# Side-chain replacements in a minibinder against an IS6 family transposase

The target was an IS6 family transposase from the Bacillus cereus group.

Target sequence: MKYFKGNQFKQNIILIAVGYYCRFSLSYRDVSETLKECGVSVHPTTVIHWVHEYGNLIYQMWKKKDKSTDLLGI

Starting binder: SKERRELRKLAAEGYDFVKDVVDIFPDIVDDDDEEAKEEIAEIAAEFKKEVKEAVKEGDIDAIRRVMRKFMRDAIRLLIKIAQ

A model of the two together, with the target as the first chain:
């Protein structure tokens, strides 16, 4: 609780972590370790849960946004 | 070549990921928080520089390292904003 303020913070962590997992063919443990390096202590099974619950939705959201203007100037 | 094609594909996935992550920040950063706006811009700029260098060198493992660094930097910024 002390590490997460408000619903939006948790959702944004999940969005980034799941997007990272889906785009780069990582293990759940790899994602968990990267988050731990940032001070977000989540077990790989928590990451599995996020991917199963939100993965398709987040993937479709980000796939749809790929048609937008590129911020990096590509 | 197959190696060059894989390199370009991974770099493109990286650029797409960075774009999607950067797009989160306008919704969560206060309009007057110029420091946070500068920090995400700096993180994105460093990513772009490092990926360009990795592509120039043909170093696909470097692209993976740059992506991990970007993920960490973005998460750390989110935590800082939430505090």
């Amino acid at each position: 609780m002390k590490y997460f303020k408000g619903n939006q913070f948790k959702q944004n962590i999940i969005l980034i972590a799941v997007g990272y997992y889906c785009r780069f063919s990582l293990s759940y443990r790899d994602v968990s370790e990267t988050l731990k390096e940032c001070g977000v202590s989540v077990h790989p099974t928590t990451v599995i849960h996020w991917v199963h619950e939100y993965g398709n939705l987040i993937y479709q959201m980000w796939k749809k946004k790929d048609k937008s203007t590129d911020l990096l100037g590509i | 070549s197959k190696e060059r094609r894989e390199l370009r594909k991974l770099a493109a996935e990286g650029y797409d990921f960075v774009k999607d992550v950067v797009d989160i920040f306008p919704d969560i950063v206060d309009d007057d928080d110029e420091e946070a706006k500068e920090e995400i811009a700096e993180i994105a700029a460093e990513f772009k520089k490092e990926v360009k260098e990795a592509v120039k060198e043909g170093d696909i493992d470097a692209i993976r390292r740059v992506m991990r660094k970007f993920m960490r930097d973005a998460i750390r910024l989110l935590i800082k904003i939430a505090q």

All structures and all changes in binding described here came from computation, not from measurement.

Variant 1. Glu13Tyr + Met71Ser + Ile75Tyr was predicted to bind much more weakly than the starting design, which remained the incumbent. In binder helix 3, Met71 had rested against target Ala17, Tyr20, Thr34 and Leu35, and Ile75 against target Ile13, Ile16, Leu35 and Cys38. Glu13, in binder helix 1, had formed a salt bridge with target Arg23. The variant could not be placed reliably. A small polar serine and a bulky tyrosine probably suited the hydrophobic patch poorly, though neither was tested alone.

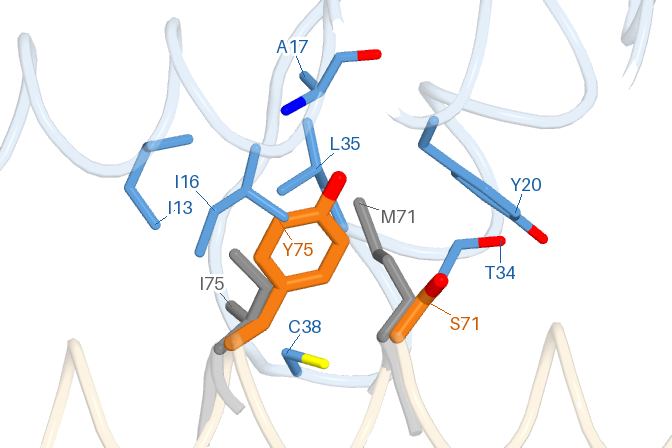
Binder Ile75Tyr and Met71Ser, with old side chains in gray, new ones in orange, and target Ile13, Ile16, Tyr20, Leu35 and Cys38 in blue. In every panel, a dashed line is a polar contact in that particular model; the text follows the consensus of the predictions, so the two can differ.

Variant 2. Val18Ala left predicted binding about the same and was not kept. Neither side chain at this helix 1 position made lasting contact with the target. Binder Arg68 gained a hydrogen bond to target Thr34, without evident benefit.

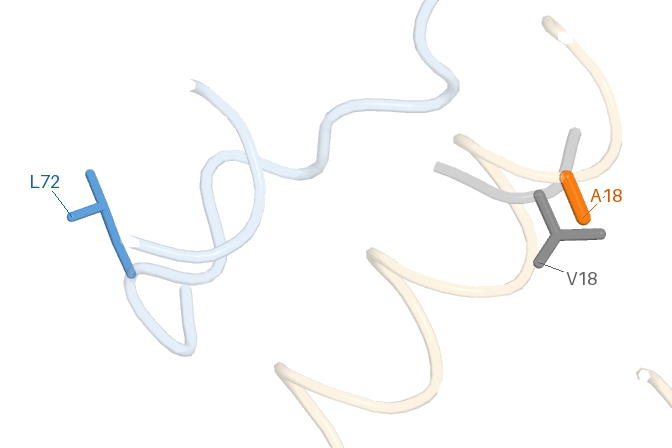
Binder Val18Ala, shown with target Leu72.

Variant 3. Asp27Asn made no appreciable difference to predicted binding, and the incumbent stood. The helix 1 aspartate had only grazed target Gln8, and asparagine found no regular partner, so the charge seemed to matter little.

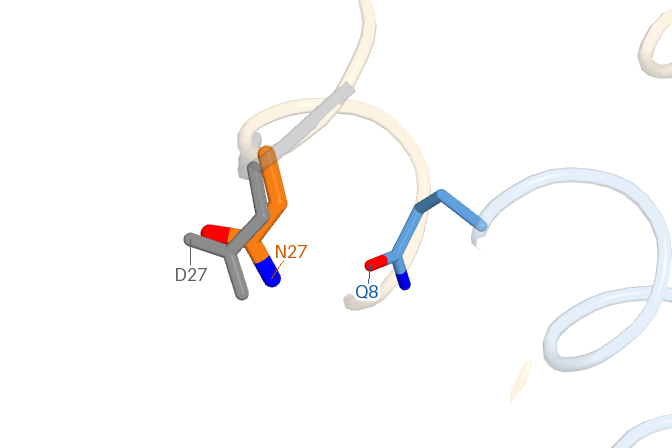
Binder Asp27Asn, shown with target Gln8.

Variant 4. Phe17Tyr + Pro26Gln + Arg72Lys was predicted to bind more tightly and became the incumbent. In binder helix 1, Tyr17 kept the ring's contacts with target Gly19, Tyr20, Arg23 and Phe24, reached target Trp62, and hydrogen-bonded to the backbone of target Ile16. Binder Lys72 preserved the salt bridge to target Glu37 and added packing against target Thr34, while binder position 26 stayed out of contact. Elsewhere, binder Arg68 gained packing and a hydrogen bond with target Thr34, and binder Ile24 lost contact with target Ile16. The tyrosine hydroxyl was a plausible source of the gain, but no variant isolated it.

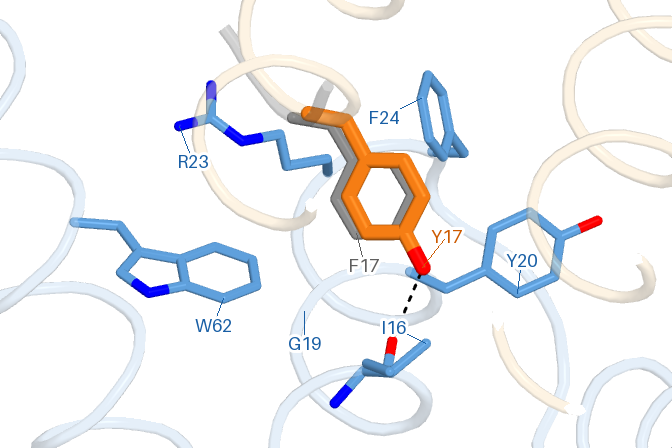
Binder Phe17Tyr among target Ile16, Gly19, Tyr20, Arg23, Phe24 and Trp62.

Variant 5. With Gly14Tyr + Arg68Val + Leu78Val, the design was predicted to bind far more weakly than the incumbent and was dropped. In binder helix 3, Val68 could not reproduce arginine's hydrogen bond to target Thr34 or salt bridge to target Glu37. The shorter binder Val78 held target Phe9 and Ile13 but lost Asn12. In binder helix 1, Tyr14 pressed against target Phe24, which glycine had only brushed, while binder Leu10 lost that ring and binder Glu13 lost target Arg23. Crowding and the missing polar contacts may both have contributed.

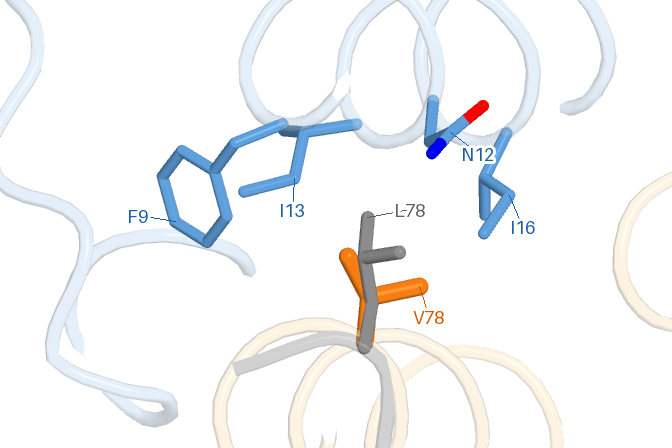
Binder Leu78Val with target Phe9, Asn12, Ile13 and Ile16.

Variant 6. Ile75Met was predicted to bind about as tightly as the incumbent, so isoleucine stayed. Methionine covered the same target residues, Ile13, Ile16, Leu35 and Cys38, and extended to Val40. The site apparently accepted a flexible hydrophobic chain of similar volume without rewarding its extra reach.

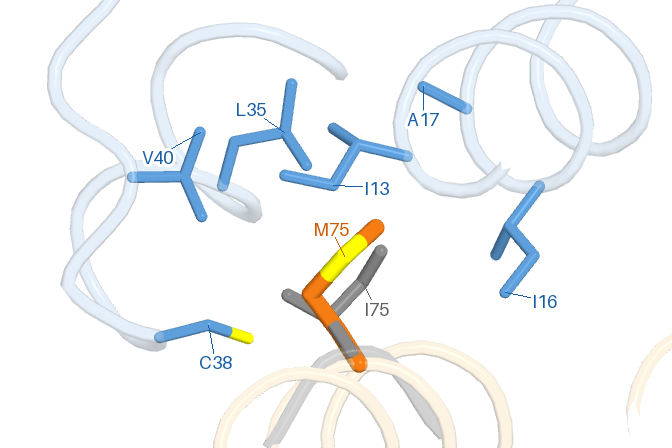
Binder Ile75Met among target Ile13, Ile16, Leu35, Cys38 and Val40.

Variant 7. After Asp16Ala, predicted binding was essentially unchanged, and the incumbent was retained. Alanine removed a helix 1 negative charge that had lain near target Asp66, and it made only glancing contact with target Arg23. Any repulsion between the aspartates was probably minor or offset by attraction to that arginine.

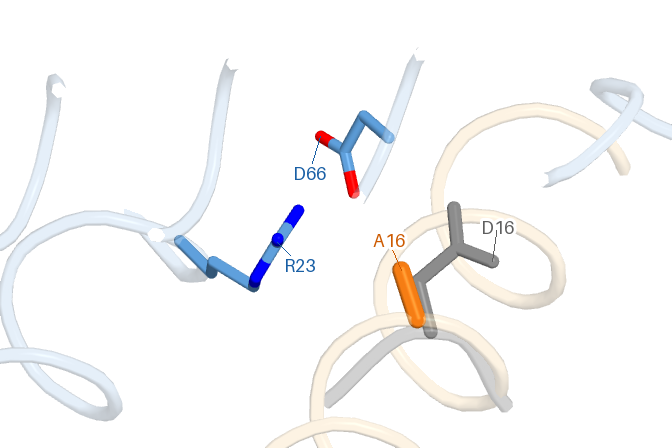
Binder Asp16Ala with target Arg23 and Asp66.

Variant 8. Arg76Pro was predicted to bind more weakly and was set aside. The helix 3 arginine had hydrogen-bonded to the backbone of target Glu37 and leaned on target Cys38; proline lost the bond and scarcely reached the cysteine. Binder Met71 exchanged target Ala17 and Leu35 for Ile16, binder Lys72 lost target Thr34, and binder Ile24 regained target Ile16. Proline lacks the backbone NH used in helical hydrogen bonding, so a distorted helix may have caused these shifts.

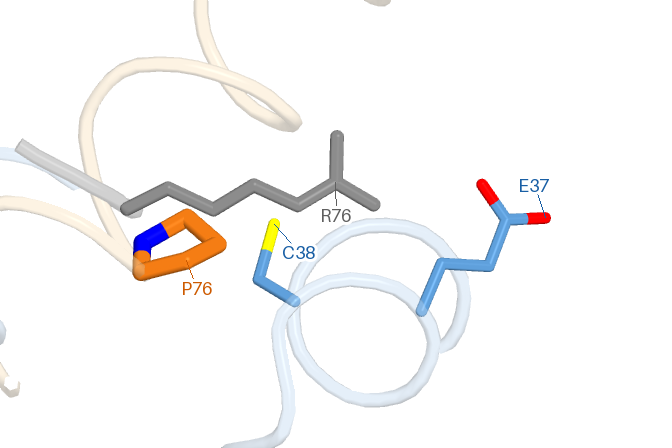
Binder Arg76Pro with target Glu37 and Cys38.

Variant 9. Ala82Thr had little effect on predicted binding and was not adopted. Both residues, near the end of binder helix 3, lay against target Phe9, and threonine's added bulk and hydroxyl found no new partner.

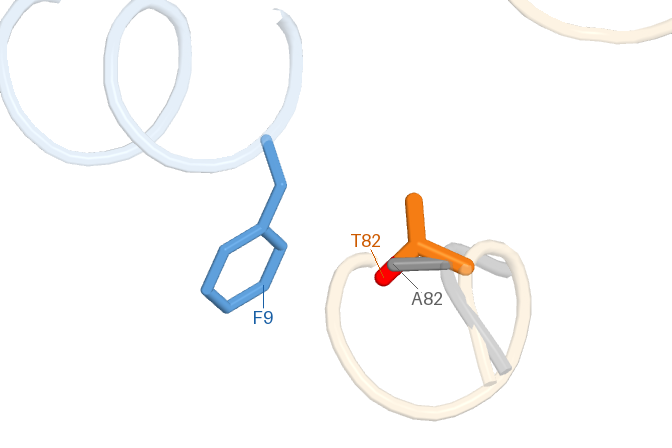
Binder Ala82Thr with target Phe9.

Variant 10. The Ile75Arg variant was predicted to bind much more weakly, leaving the incumbent in place. No dependable model of the complex emerged, so arginine's contacts were unknown. Isoleucine had sat among target Ile13, Ile16, Leu35 and Cys38, where a long charged side chain would probably have had to shed water with no opposite charge to compensate.

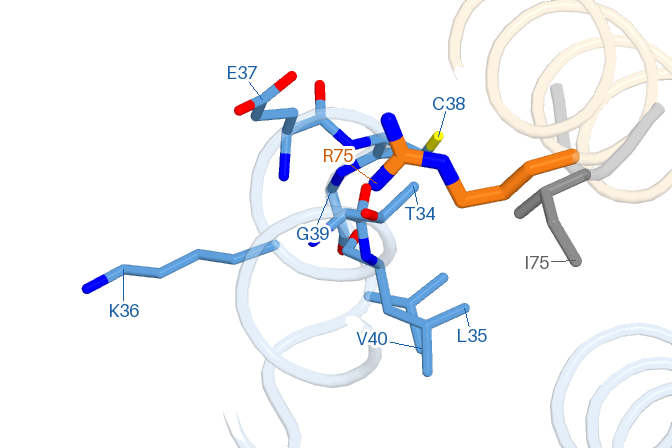
Binder Ile75Arg, overlaid on the incumbent's pose, with target residues Thr34 through Val40.

Variant 11. Glu13Ala + Gly14Asp + Lys72Leu was predicted to bind far more weakly and was discarded. Binder Ala13 gave up the salt bridge to target Arg23. Binder Leu72 still lay against target Thr34, Glu37 and Cys38 but could not pair with the glutamate's charge. Binder Asp14 brought an acidic side chain against target Phe24, and binder Leu10 again lost that ring. Lost charge pairs and intrusion at the aromatic site were both plausible causes.

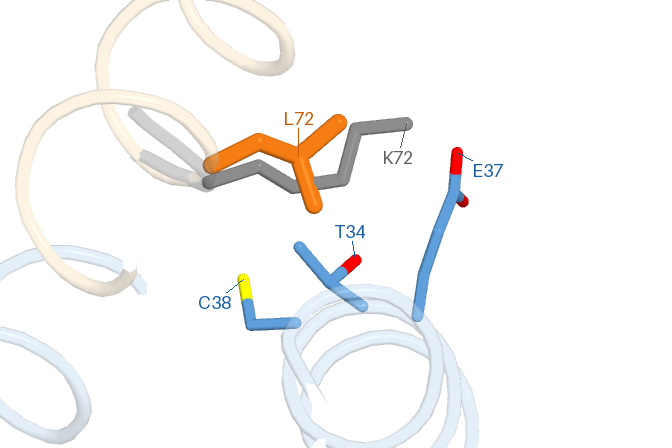
Binder Lys72Leu with target Thr34, Glu37 and Cys38.

Variant 12. Arg68His yielded a design that was predicted to bind more weakly, so arginine was kept. Histidine hydrogen-bonded to target Thr34, as arginine had, and also to target Tyr20, but it lost the packing against Thr34 and the salt bridge to target Glu37. The new hydrogen bonds apparently did not make up for arginine's reach and positive charge.

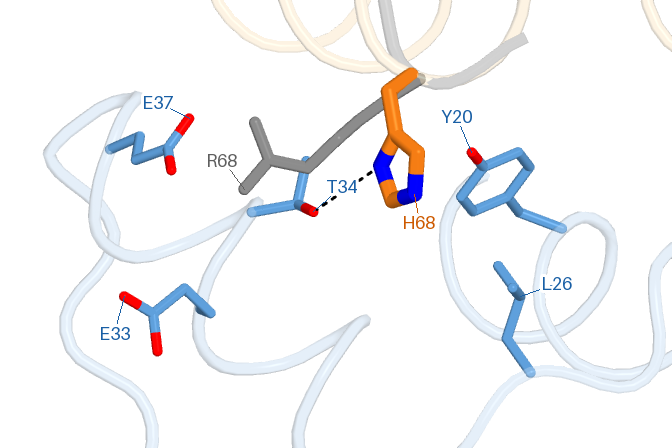
Binder Arg68His with target Tyr20, Leu26, Glu33, Thr34 and Glu37.

Variant 13. With Met71Phe, the design was predicted to bind more tightly, and it became the incumbent. Phenylalanine retained methionine's contacts with target Ala17, Tyr20, Thr34 and Leu35 and added Ile16. The larger, more rigid side chain probably filled this mostly hydrophobic site better, with less flexibility to lose on binding. Because it was made alone, this replacement accounted for the gain.

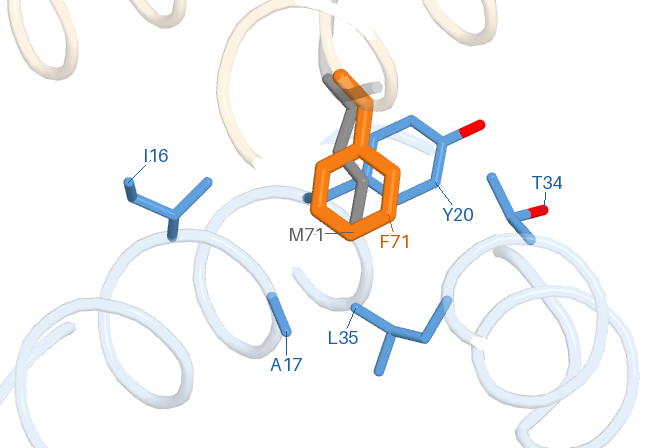
Binder Met71Phe among target Ile16, Ala17, Tyr20, Thr34 and Leu35.

Variant 14. Gly14Gln + Tyr17Asn + Lys72Asn was predicted to bind much more weakly than the new incumbent and was not carried forward. Its placement was too uncertain to assign contacts. Asparagine was presumably too small to replace binder Tyr17 against target Tyr20, Arg23, Phe24 and Trp62, and it lacked the charge that binder Lys72 had offered target Glu37. Glutamine also added bulk near target Phe24. The individual effects could not be separated.

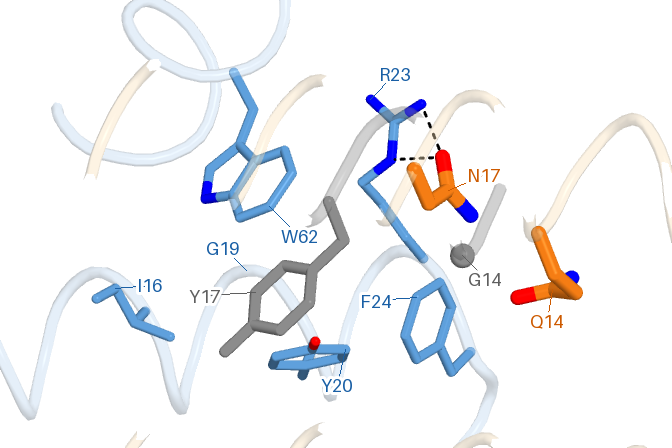
Binder Tyr17Asn and Gly14Gln with target Ile16, Tyr20, Arg23, Phe24 and Trp62.

Variant 15. Tyr15Phe came out about level with the incumbent in predicted binding and was not kept. Neither ring at this helix 1 position consistently touched the target, which probably explained why the hydroxyl was dispensable.

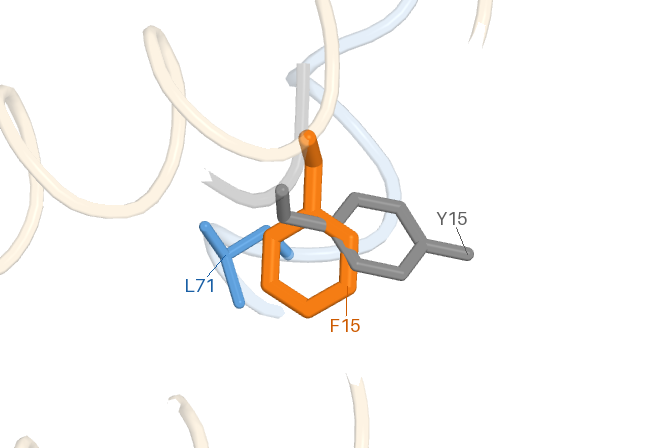
Binder Tyr15Phe, shown with target Leu71.

Variant 16. Glu13Ala on its own left predicted binding roughly unchanged, and the incumbent stood. Alanine lost the salt bridge and only skimmed target Arg23 and Phe24. Binder Tyr17 lost contact with target Trp62, while binder Asp16 no longer lay near the like charge of target Asp66. The bridge thus seemed expendable, suggesting that the loss in variant 11 owed more to its other replacements or to their combination.

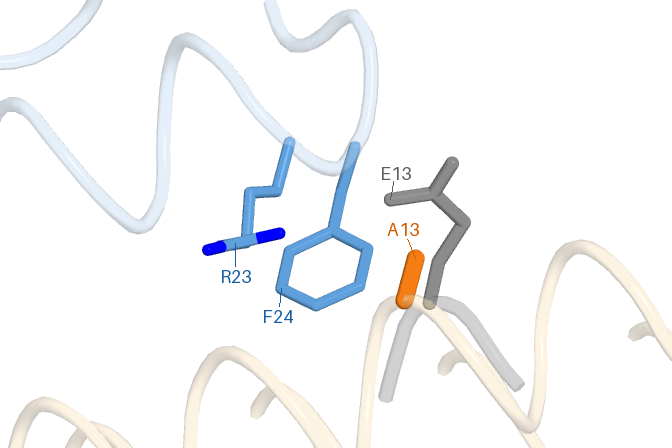
Binder Glu13Ala with target Arg23 and Phe24.

Variant 17. Carrying Gly14Arg + Phe71Trp + Ile79Trp, this variant was predicted to bind far more weakly and was dropped. In binder helix 3, Trp71 touched the same target residues as phenylalanine, and Trp79 kept target Phe9 and added Val40, so these contacts did not explain the loss. Binder Arg14 settled against target Phe24, while binder Leu10 lost that ring and binder Glu13 lost target Arg23. The pattern again suggested crowding at binder position 14, although the tryptophans may also have been too large.

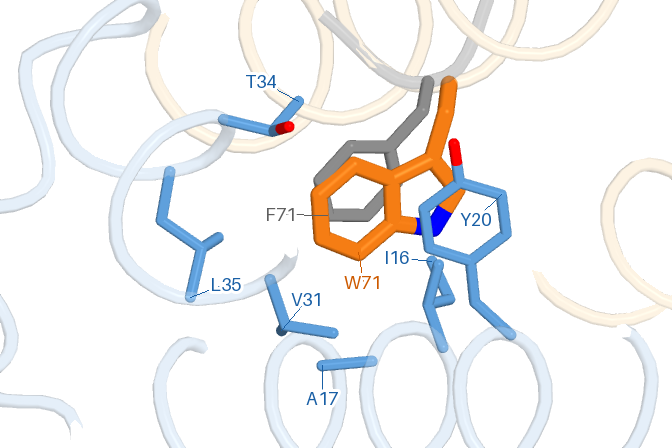
Binder Phe71Trp among target Ile16, Ala17, Tyr20, Val31, Thr34 and Leu35.

Variant 18. Leu10Ala + Phe71Leu + Lys72Arg was predicted to bind much more weakly, and the incumbent was retained. Binder Ala10 no longer reached target Phe24, and binder Leu71 held target Tyr20 and Thr34 but lost Ile16, Ala17 and Leu35. Binder Arg72 kept the bridge to target Glu37 but, like binder Arg68, stopped packing against target Thr34. Binder Glu13 lost its bridge, while binder Ile79 gained target Cys38. Reduced hydrophobic packing was the likeliest cause, though no replacement was isolated.

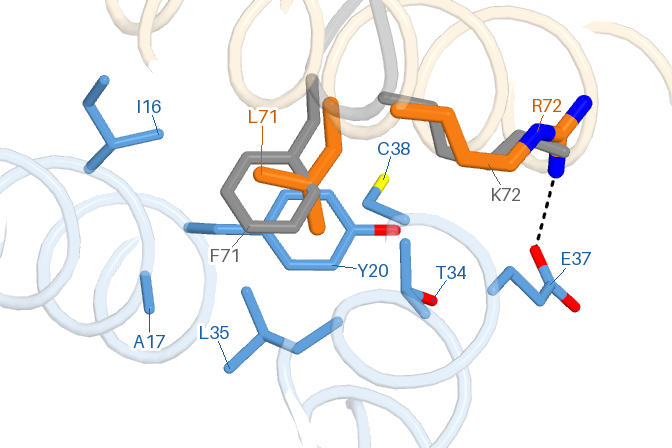
Binder Phe71Leu and Lys72Arg with target Ile16, Tyr20, Thr34, Leu35, Glu37 and Cys38.

The best design overall was variant 13, which carried Phe17Tyr + Pro26Gln + Met71Phe + Arg72Lys. It had a confidently modelled interface and was predicted to bind much more tightly than the starting design.

Final binder: SKERRELRKLAAEGYDYVKDVVDIFQDIVDDDDEEAKEEIAEIAAEFKKEVKEAVKEGDIDAIRRVMRKFFKDAIRLLIKIAQ

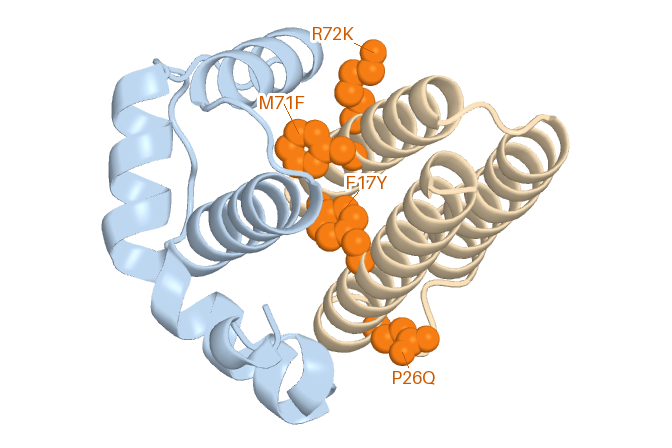
The final complex, with the target in pale blue, the binder in pale orange and side chains differing from the start as orange spheres.

The predictions favored a hydrophobic center on binder helix 3, facing target Ile13, Ile16, Ala17, Tyr20, Leu35 and Cys38: phenylalanine at binder position 71, and isoleucine or methionine at 75. Nearby, binder Leu78, Ile79 and Ala82 covered target Phe9. Basic side chains suited the edge, with binder Arg68 and Lys72 pairing with target Glu37 and binder Arg76 bonding to its backbone. On binder helix 1, the favored design set Tyr17 among target Tyr20, Arg23, Phe24 and Trp62, with binder Leu10 against target Phe24 and binder Asp20, which was never varied, bridging target Arg23 and Lys65.

In the binder, the predictions disfavored arginine at 75, proline at 76 and histidine at 68. Less certainly, because the evidence came from combined replacements, they also argued against enlarging Gly14, shortening Leu10, removing the ring at 17 or the charge at 72, and placing serine, leucine or tryptophan at 71.